The site on this bacterial S-adenosylmethionine decarboxylase proenzyme, from a member of the Bdellovibrionales, is a face of β-strands where aliphatic and aromatic side chains lie among histidines, serines and charged residues. A binder has to cover the nonpolar patches while compensating any polar groups that it cuts off from water.

Target sequence: MNLDPDMSPESEEFEHLLGLHTIVEYIGAEREVIAHASALEPILLEAVRVCGATYIDHRVNQFVPYGASGVVLIAESHISFHSWPEHCYMAMDLFTCNLSMDASGAVQYVADRIGAERFESRVLKRGF

Starting design, a 63-residue minibinder: QNMDRLDRLFERFYELSLQLLVASEEEEERLQAERFRVAQLIAAEMLRQRERRNGGGAARAAQ

Structure prediction before any mutation:
């Protein structure tokens, strides 16, 4: 029996692990929160503190008639998002090369602040 | 001329997000990878613009 843990297809197909990519779908979010970049901005900036990342900068964009997208730049890489208030839905991506960051805590914090009824998340290893 | 590079990258990011809303299962992985690549370009451009504001002419003086 071969006990090499690197043979798991989900955990280690990469010679050079660059980071973890957390992909999140927030479902049943409150429309009034996710409709406005001004409401989402402070939530996402606090999520950076929650996961232990080092904030560098951000840019968010307000869409007409409502909805927002943006990127938060962190020392460990970035968080990106796009909201569809008409569907009570927000997509968020968090990429980090710092494997000790609390990505799941940040994901939960955002869910609570936008009032999501639930979320679905995946964590992917990125590398080559 | 009225849109800088960062504005154009965010426009592309938005376009890809719209495509993902209606993407078939076959196209979803490719579109997610492209949107992720655009997000990386946005992050790099944000950093470049921030460094230009902070270190304008000093780069040539560092020799």
């Amino acid at each position: 029996m071969n006990l090499d843990p690197d043979m798991s297809p989900e955990s280690e197909e990469f010679e050079h692990l660059l980071g973890l990519h957390t992909i999140v779908e927030y479902i049943g979010a409150e429309r009034e929160v996710i409709a406005h970049a001004s409401a989402l901005e402070p939530i996402l900036l606090e999520a950076v503190r929650v996961c232990g990342a080092t904030y560098i900068d951000h840019r968010v964009n307000q869409f007409v008639p409502y909805g927002a997208s943006g990127v938060v730049l962190i020392a460990e890489s970035h968080i990106s998002f796009h909201s569809w208030p008409e569907h009570c839905y927000m997509a968020m991506d968090l990429f980090t090369c710092n494997l000790s960051m609390d990505a799941s805590g940040a994901v939960q914090y955002v869910a609570d602040r936008i009032g999501a009824e639930r979320f679905e998340s995946r964590v992917l290893k990125r590398g080559f | 001329q009225n849109m800088d590079r960062l504005d154009r990258l965010f426009e592309r990011f938005y376009e890809l997000s719209l495509q993902l809303l209606v993407a078939s299962e076959e196209e979803e992985e490719r579109l997610q990878a492209e949107r992720f690549r655009v997000a990386q370009l946005i992050a790099a451009e944000m950093l470049r613009q921030r460094e230009r504001r902070n270190g304008g002419g000093a780069a040539r003086a560092a020799q």

The binder lays two helices across these strands. Every structure and every effect on binding here comes from a computational prediction of the interface, and none is measured. Each trial mutates the best binder so far, called the template, and is compared with it.

## Trial 1: S17D

S17D, in helix 1, is predicted to improve binding greatly. The serine rests against target H82 and W84; aspartate keeps both contacts and adds a hydrogen bond to H82. Pairing a carboxylate with the histidine probably helps, though binder R35 also gains a hydrogen bond to target S80, and binder A39 meets target H78. D17 enters the template.

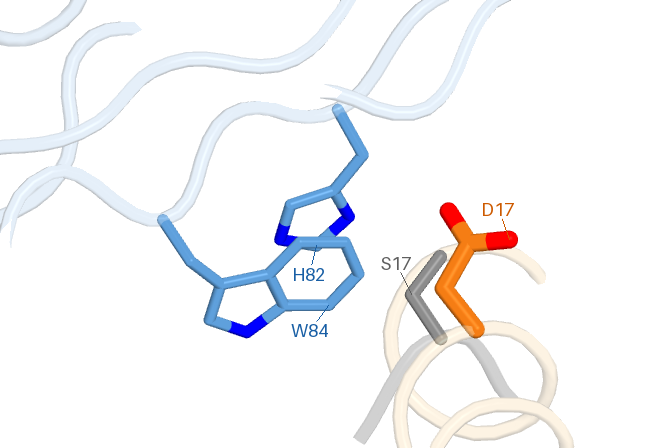
S17D beside target H82 and W84, with the old side chain in gray, the new one in orange and target residues in blue. Throughout, dashed lines are the polar contacts of just the one model drawn; the text goes by what most predictions agree on, which may be fewer bonds.

## Trial 2: F36E

F36E, in helix 2, is far inferior by the score and is dropped. The phenylalanine lies against target H21, F95 and R126, whereas the glutamate variant cannot be placed reliably on the target. A small charged group is presumably a poor substitute for a broad ring here.

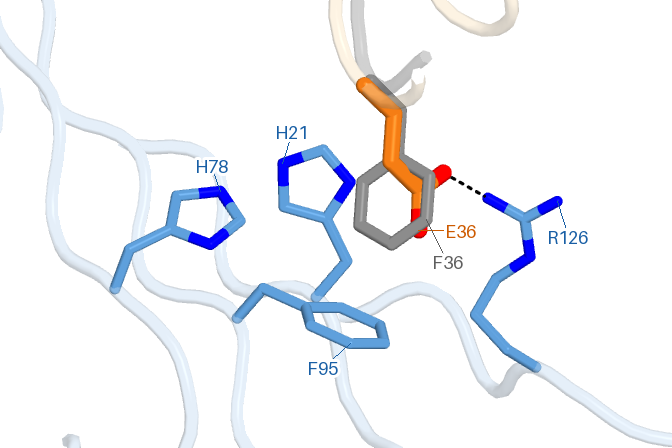
F36E with target H21, H78, F95 and R126.

## Trial 3: F13K

With F13K in helix 1, the design is predicted to bind more tightly. Phenylalanine contacts target V71 and S80. Lysine still reaches V71 and donates a hydrogen bond to the backbone of target F81, suggesting that a hydrocarbon chain with a polar tip suits this spot. Elsewhere, binder Q32 meets target I23, while binder R35 loses its bonds to target S80 and D93. K13 is carried forward.

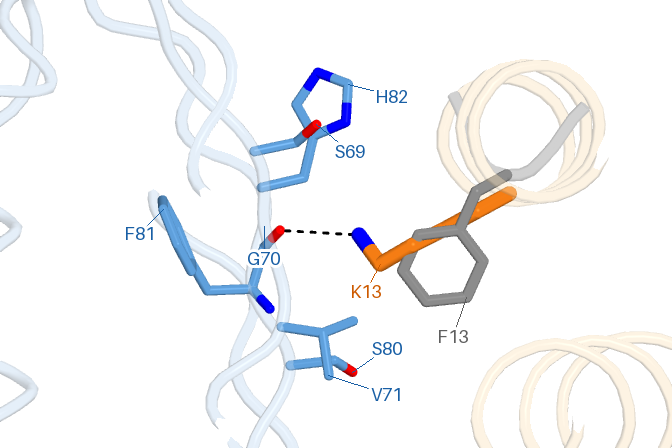
F13K among target residues including V71, S80, F81 and H82.

## Trial 4: S24G

S24G leaves the score essentially unchanged. Neither serine nor glycine keeps in contact with the target from this loop between the binder's helices, which may explain the indifference. The template retains S24.

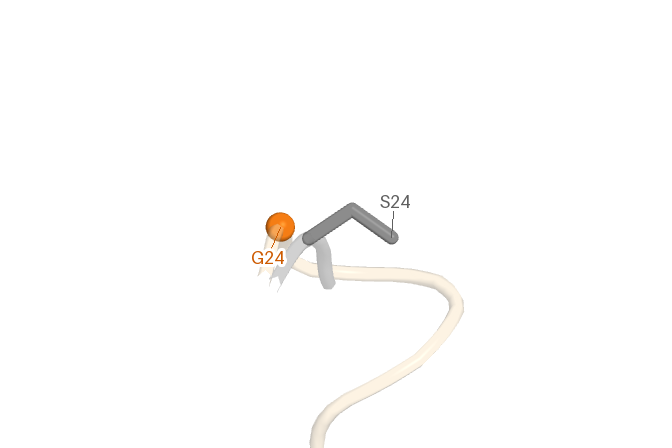
S24G, with no target residue near enough to be drawn.

## Trial 5: L21F

L21F, late in helix 1, is predicted to be tolerated, without a gain. Leucine already touches target W84 and Y89, and the larger ring reaches target H87 as well. The added surface appears to be worth little, and L21 stays.

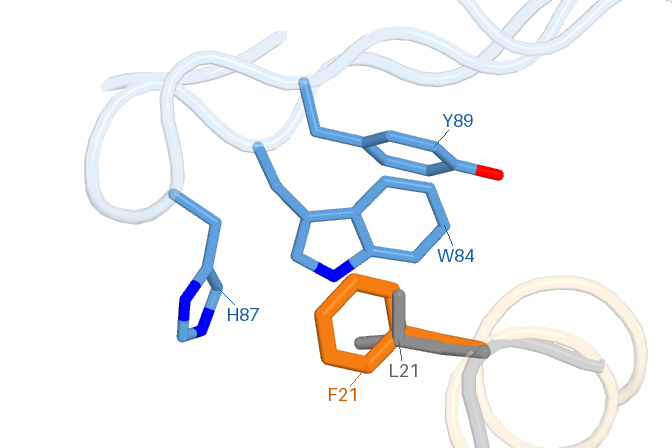
L21F next to target W84, H87 and Y89.

## Trial 6: L6Y

L6Y, early in helix 1, is predicted to be severely damaging. Leucine only grazes target R59, and tyrosine makes fuller contact with it. The contacts do not explain the loss, but they show that more contact need not mean a better design. The template keeps L6.

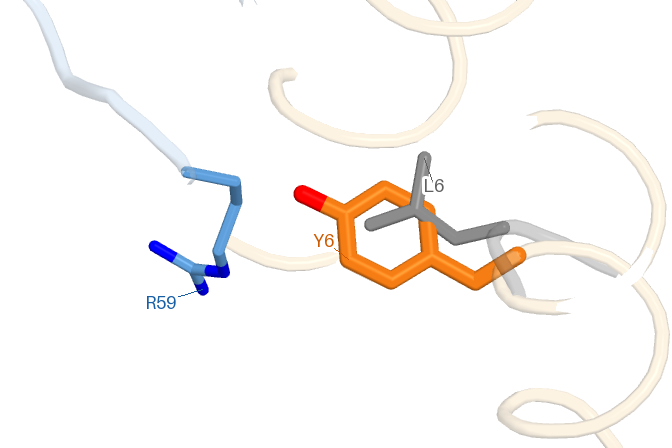
L6Y beside target R59.

## Trial 7: L47F

By the score, L47F is level with the template. Both side chains lean on target L73 from helix 2, so either hydrophobic residue seems adequate to cover it. The mutation is not adopted.

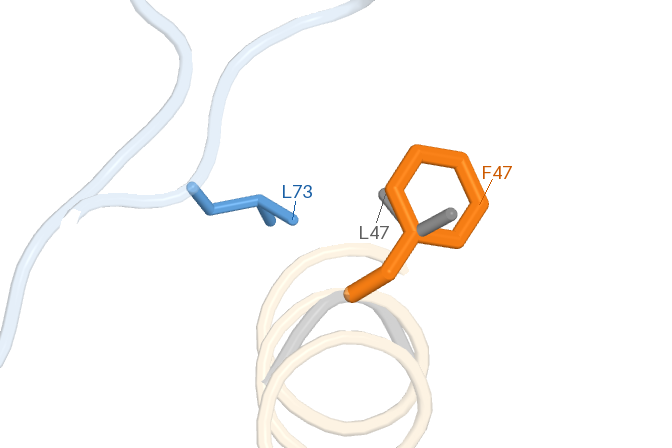
L47F alongside target L73.

## Trial 8: K13D, F36W and Q40I

Together, K13D, F36W and Q40I are predicted to impair binding greatly. Binder D13 gives up target V71 and the F81 backbone for a hydrogen bond to H82. Binder W36 keeps target H21, F95 and R126 but exchanges H78 for G19. Position 40, which skims target H78 and F95 as glutamine, skims only H78 as isoleucine.

Among other shifts, binder D17 approaches the similarly charged target D93, binder L21 leaves target Y89, and binder R50 loses its salt bridge to target D57. Crowding of acids may contribute, but no single mutation can be blamed. All three are discarded.

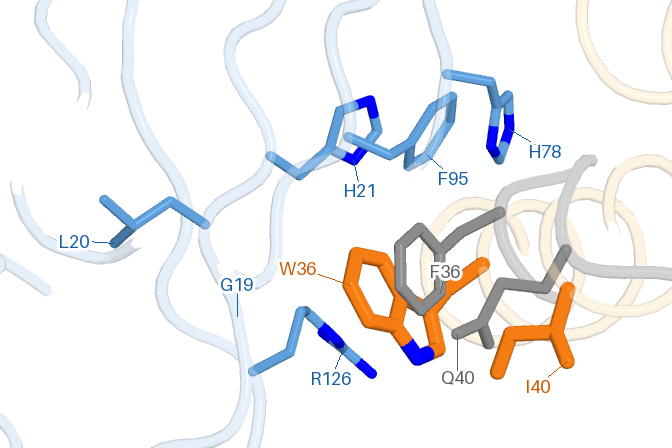
F36W and Q40I with target G19, L20, H21, H78, F95 and R126.

## Trial 9: E28M

E28M, in helix 2, makes no clear difference to predicted binding. It removes an acid near target E25, but methionine finds no lasting partner. Binder R35 regains its salt bridge to target D93, while binder K13 loses target V71. Any repulsion relieved seems minor or offset, and E28 remains.

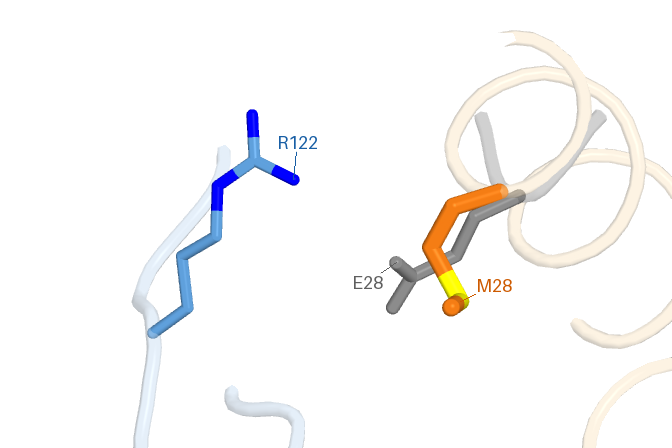
E28M near target R122.

## Trial 10: L21F, Q32R and A33D

The combination of L21F, Q32R and A33D is predicted to be neutral. Binder F21 again adds target H87 to W84 and Y89. In helix 2, D33 turns alanine's marginal contact with target R126 into a salt bridge, while R32 keeps target I23 but brings a positive charge near target R122. These electrostatic effects may cancel, or each may be small. The template is unchanged.

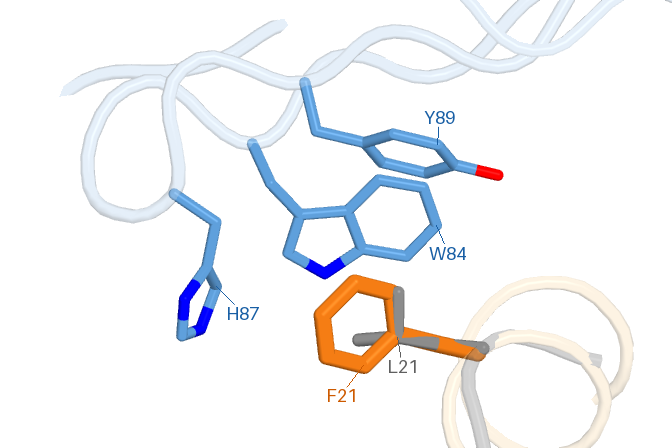
L21F shown with target W84, H87 and Y89.

## Trial 11: L6E, D7Q and Q32K

A design carrying L6E, D7Q and Q32K is predicted to bind much more weakly and is set aside. In the template, L6 brushes target R59, D7 forms a salt bridge with it, and Q32 touches target I23. The variant has no dependable modelled placement, so its contacts cannot be read and the loss cannot be traced to one mutation.

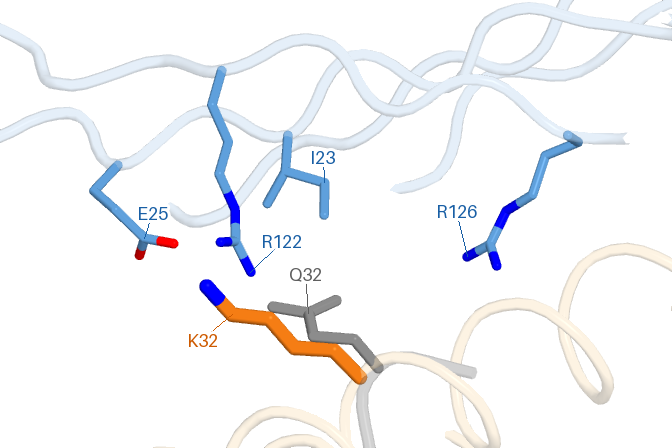
Q32K with target I23, E25, R122 and R126.

## Trial 12: R35E

R35E, in helix 2, is inferior by the score. The template's arginine makes only light contact with target A91 and D93, but glutamate puts a negative charge close to that aspartate. Repulsion is the likely cause, although binder K13 also slips off target V71. R35 is retained.

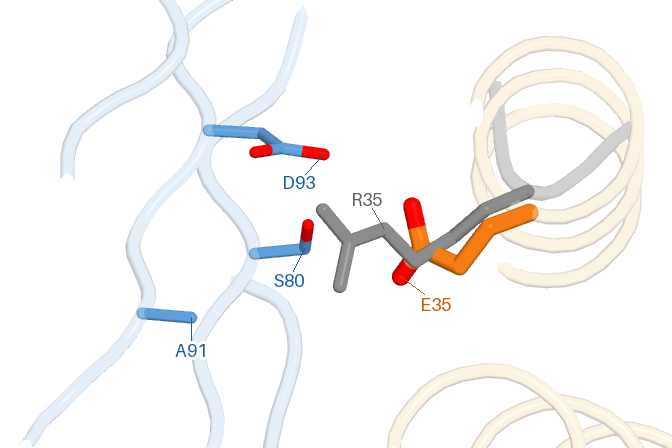
R35E near target S80, A91 and D93.

## Trial 13: F36I

F36I is predicted to impair binding. Phenylalanine spans target H21, H78, F95 and R126, of which isoleucine reaches only H21. Taken with F36E, this suggests that the position needs the reach and flat face of a ring as well as hydrophobicity. F36 stays in the template.

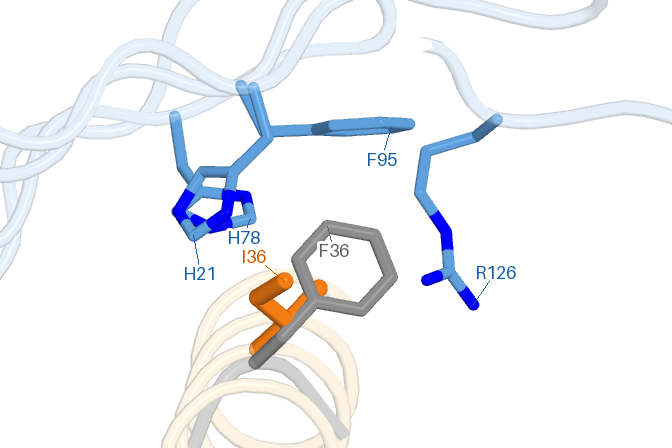
F36I among target H21, H78, F95 and R126.

## Trial 14: Y14E, A33D and A39V

Y14E, A33D and A39V are jointly predicted to be advantageous. In helix 1, glutamate keeps the tyrosine's contacts with target F63 and H82 and adds hydrogen bonds to target N61 and S69. In helix 2, D33 again pairs with target R126, and valine extends position 39 from target H78 to V71 and S80.

Binder R35 also recovers its bonds to target S80 and D93, and binder L6 settles against target R59, while binder R50 loses its salt bridge to target D57. Better polar pairing and fuller packing may both contribute, but this trial cannot separate them. All three mutations join the template.

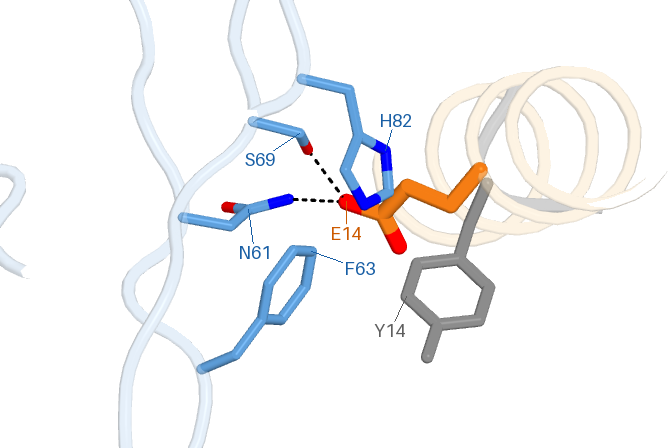
Y14E with target N61, F63, S69 and H82.

## Trial 15: Q40E

Predicted binding is about the same with Q40E. In the current template, the glutamine hydrogen-bonds to target H78, whereas glutamate only brushes target H78 and F95. That bond appears dispensable, but with nothing gained, Q40 is kept.

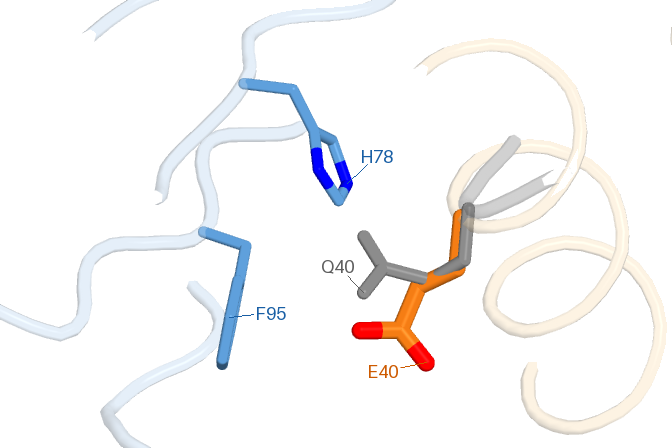
Q40E beside target H78 and F95.

## Trial 16: D7N

D7N is predicted to be tolerated. The salt bridge from helix 1 to target R59 becomes a neutral amide's hydrogen bond, suggesting that a full charge is unnecessary here. The template keeps D7.

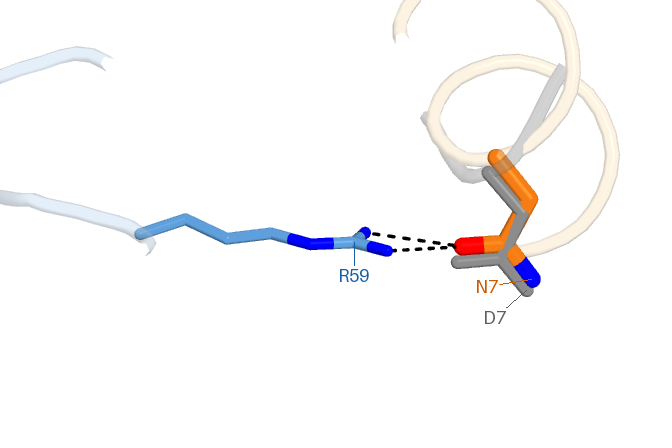
D7N next to target R59.

## Trial 17: D33Q

D33Q is neither superior nor inferior by the score and is not adopted. The salt bridge to target R126 dwindles to a faint contact, and binder L6, E14 and V39 lose some packing. The bridge thus seems to add little, which points to Y14E, A39V or both as the likelier source of the gain in trial 14.

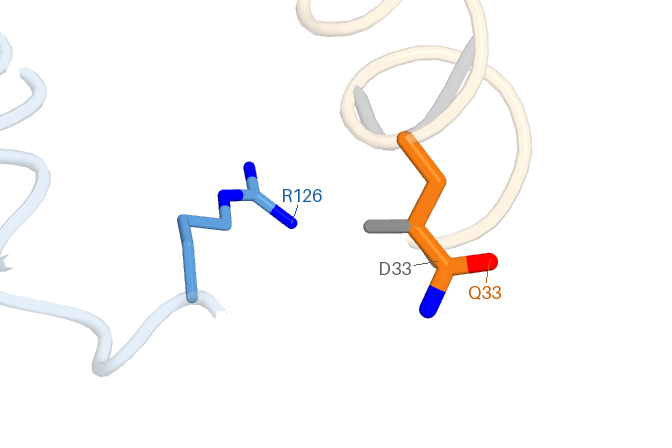
D33Q beside target R126.

## Trial 18: D7M

With D7M, the design is predicted to bind about as tightly as the template. Methionine forfeits the salt bridge to target R59 and makes no persistent contact in its place. As with D7N, the pairing seems to matter little, perhaps because water competes for both charges. D7 remains.

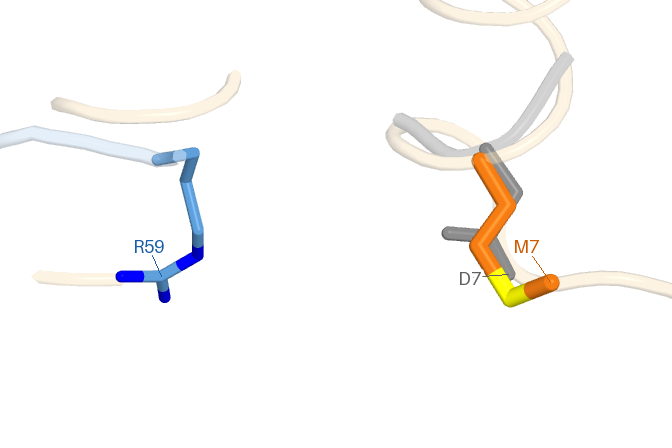
D7M shown with target R59.

## Trial 19: L21S

L21S is predicted to have little effect on binding. Serine keeps the leucine's contact with target W84 and loses the one with target Y89. Since smaller and larger residues both fare like leucine, size appears unimportant here. The template stays as it is.

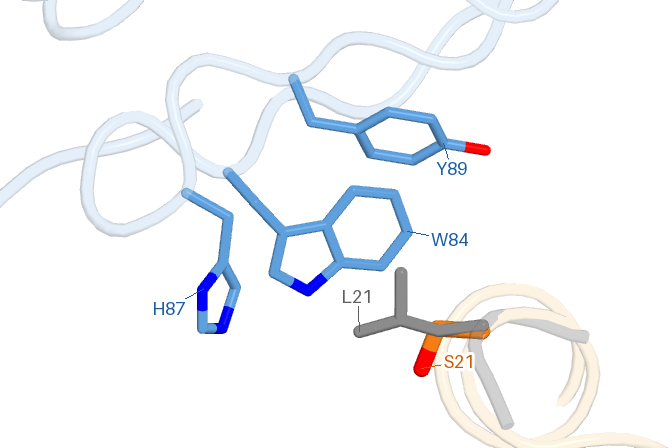
L21S near target W84, H87 and Y89.

## The final design and what the target favors

The best design is the template from trial 14. It carries F13K, Y14E, S17D, A33D and A39V, is far superior to the start by the score, and has a confidently predicted interface.

Final sequence: QNMDRLDRLFERKEELDLQLLVASEEEEERLQDERFRVVQLIAAEMLRQRERRNGGGAARAAQ

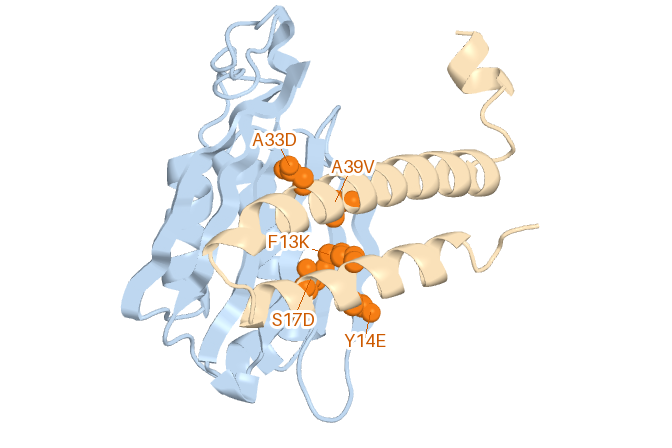
The final complex, with the target in pale blue, the binder in pale orange and side chains that differ from the start as orange spheres.

On binder helix 1, the predictions favor polar side chains that both pack and form hydrogen bonds. The clearest cases are aspartate at 17, facing target H82, and lysine at 13, reaching the target F81 backbone. Glutamate at 14, toward target N61 and S69, fits the pattern, although it is tested only in combination.

On helix 2, they favor phenylalanine at 36 across target H21, H78, F95 and R126, and arginine over glutamate at 35, near target D93. Valine at 39 belongs to the same favorable combination as E14. Binder F10, I42 and M46 cover the region around target V71, but their importance is untested.

Binder positions 7, 21, 24, 28, 33, 40 and 47 accept the single substitutions tried, with no clear predicted benefit. The predictions argue against removing the ring at 36, placing an acid at 35 or putting tyrosine at 6, and against the combinations K13D/F36W/Q40I and L6E/D7Q/Q32K.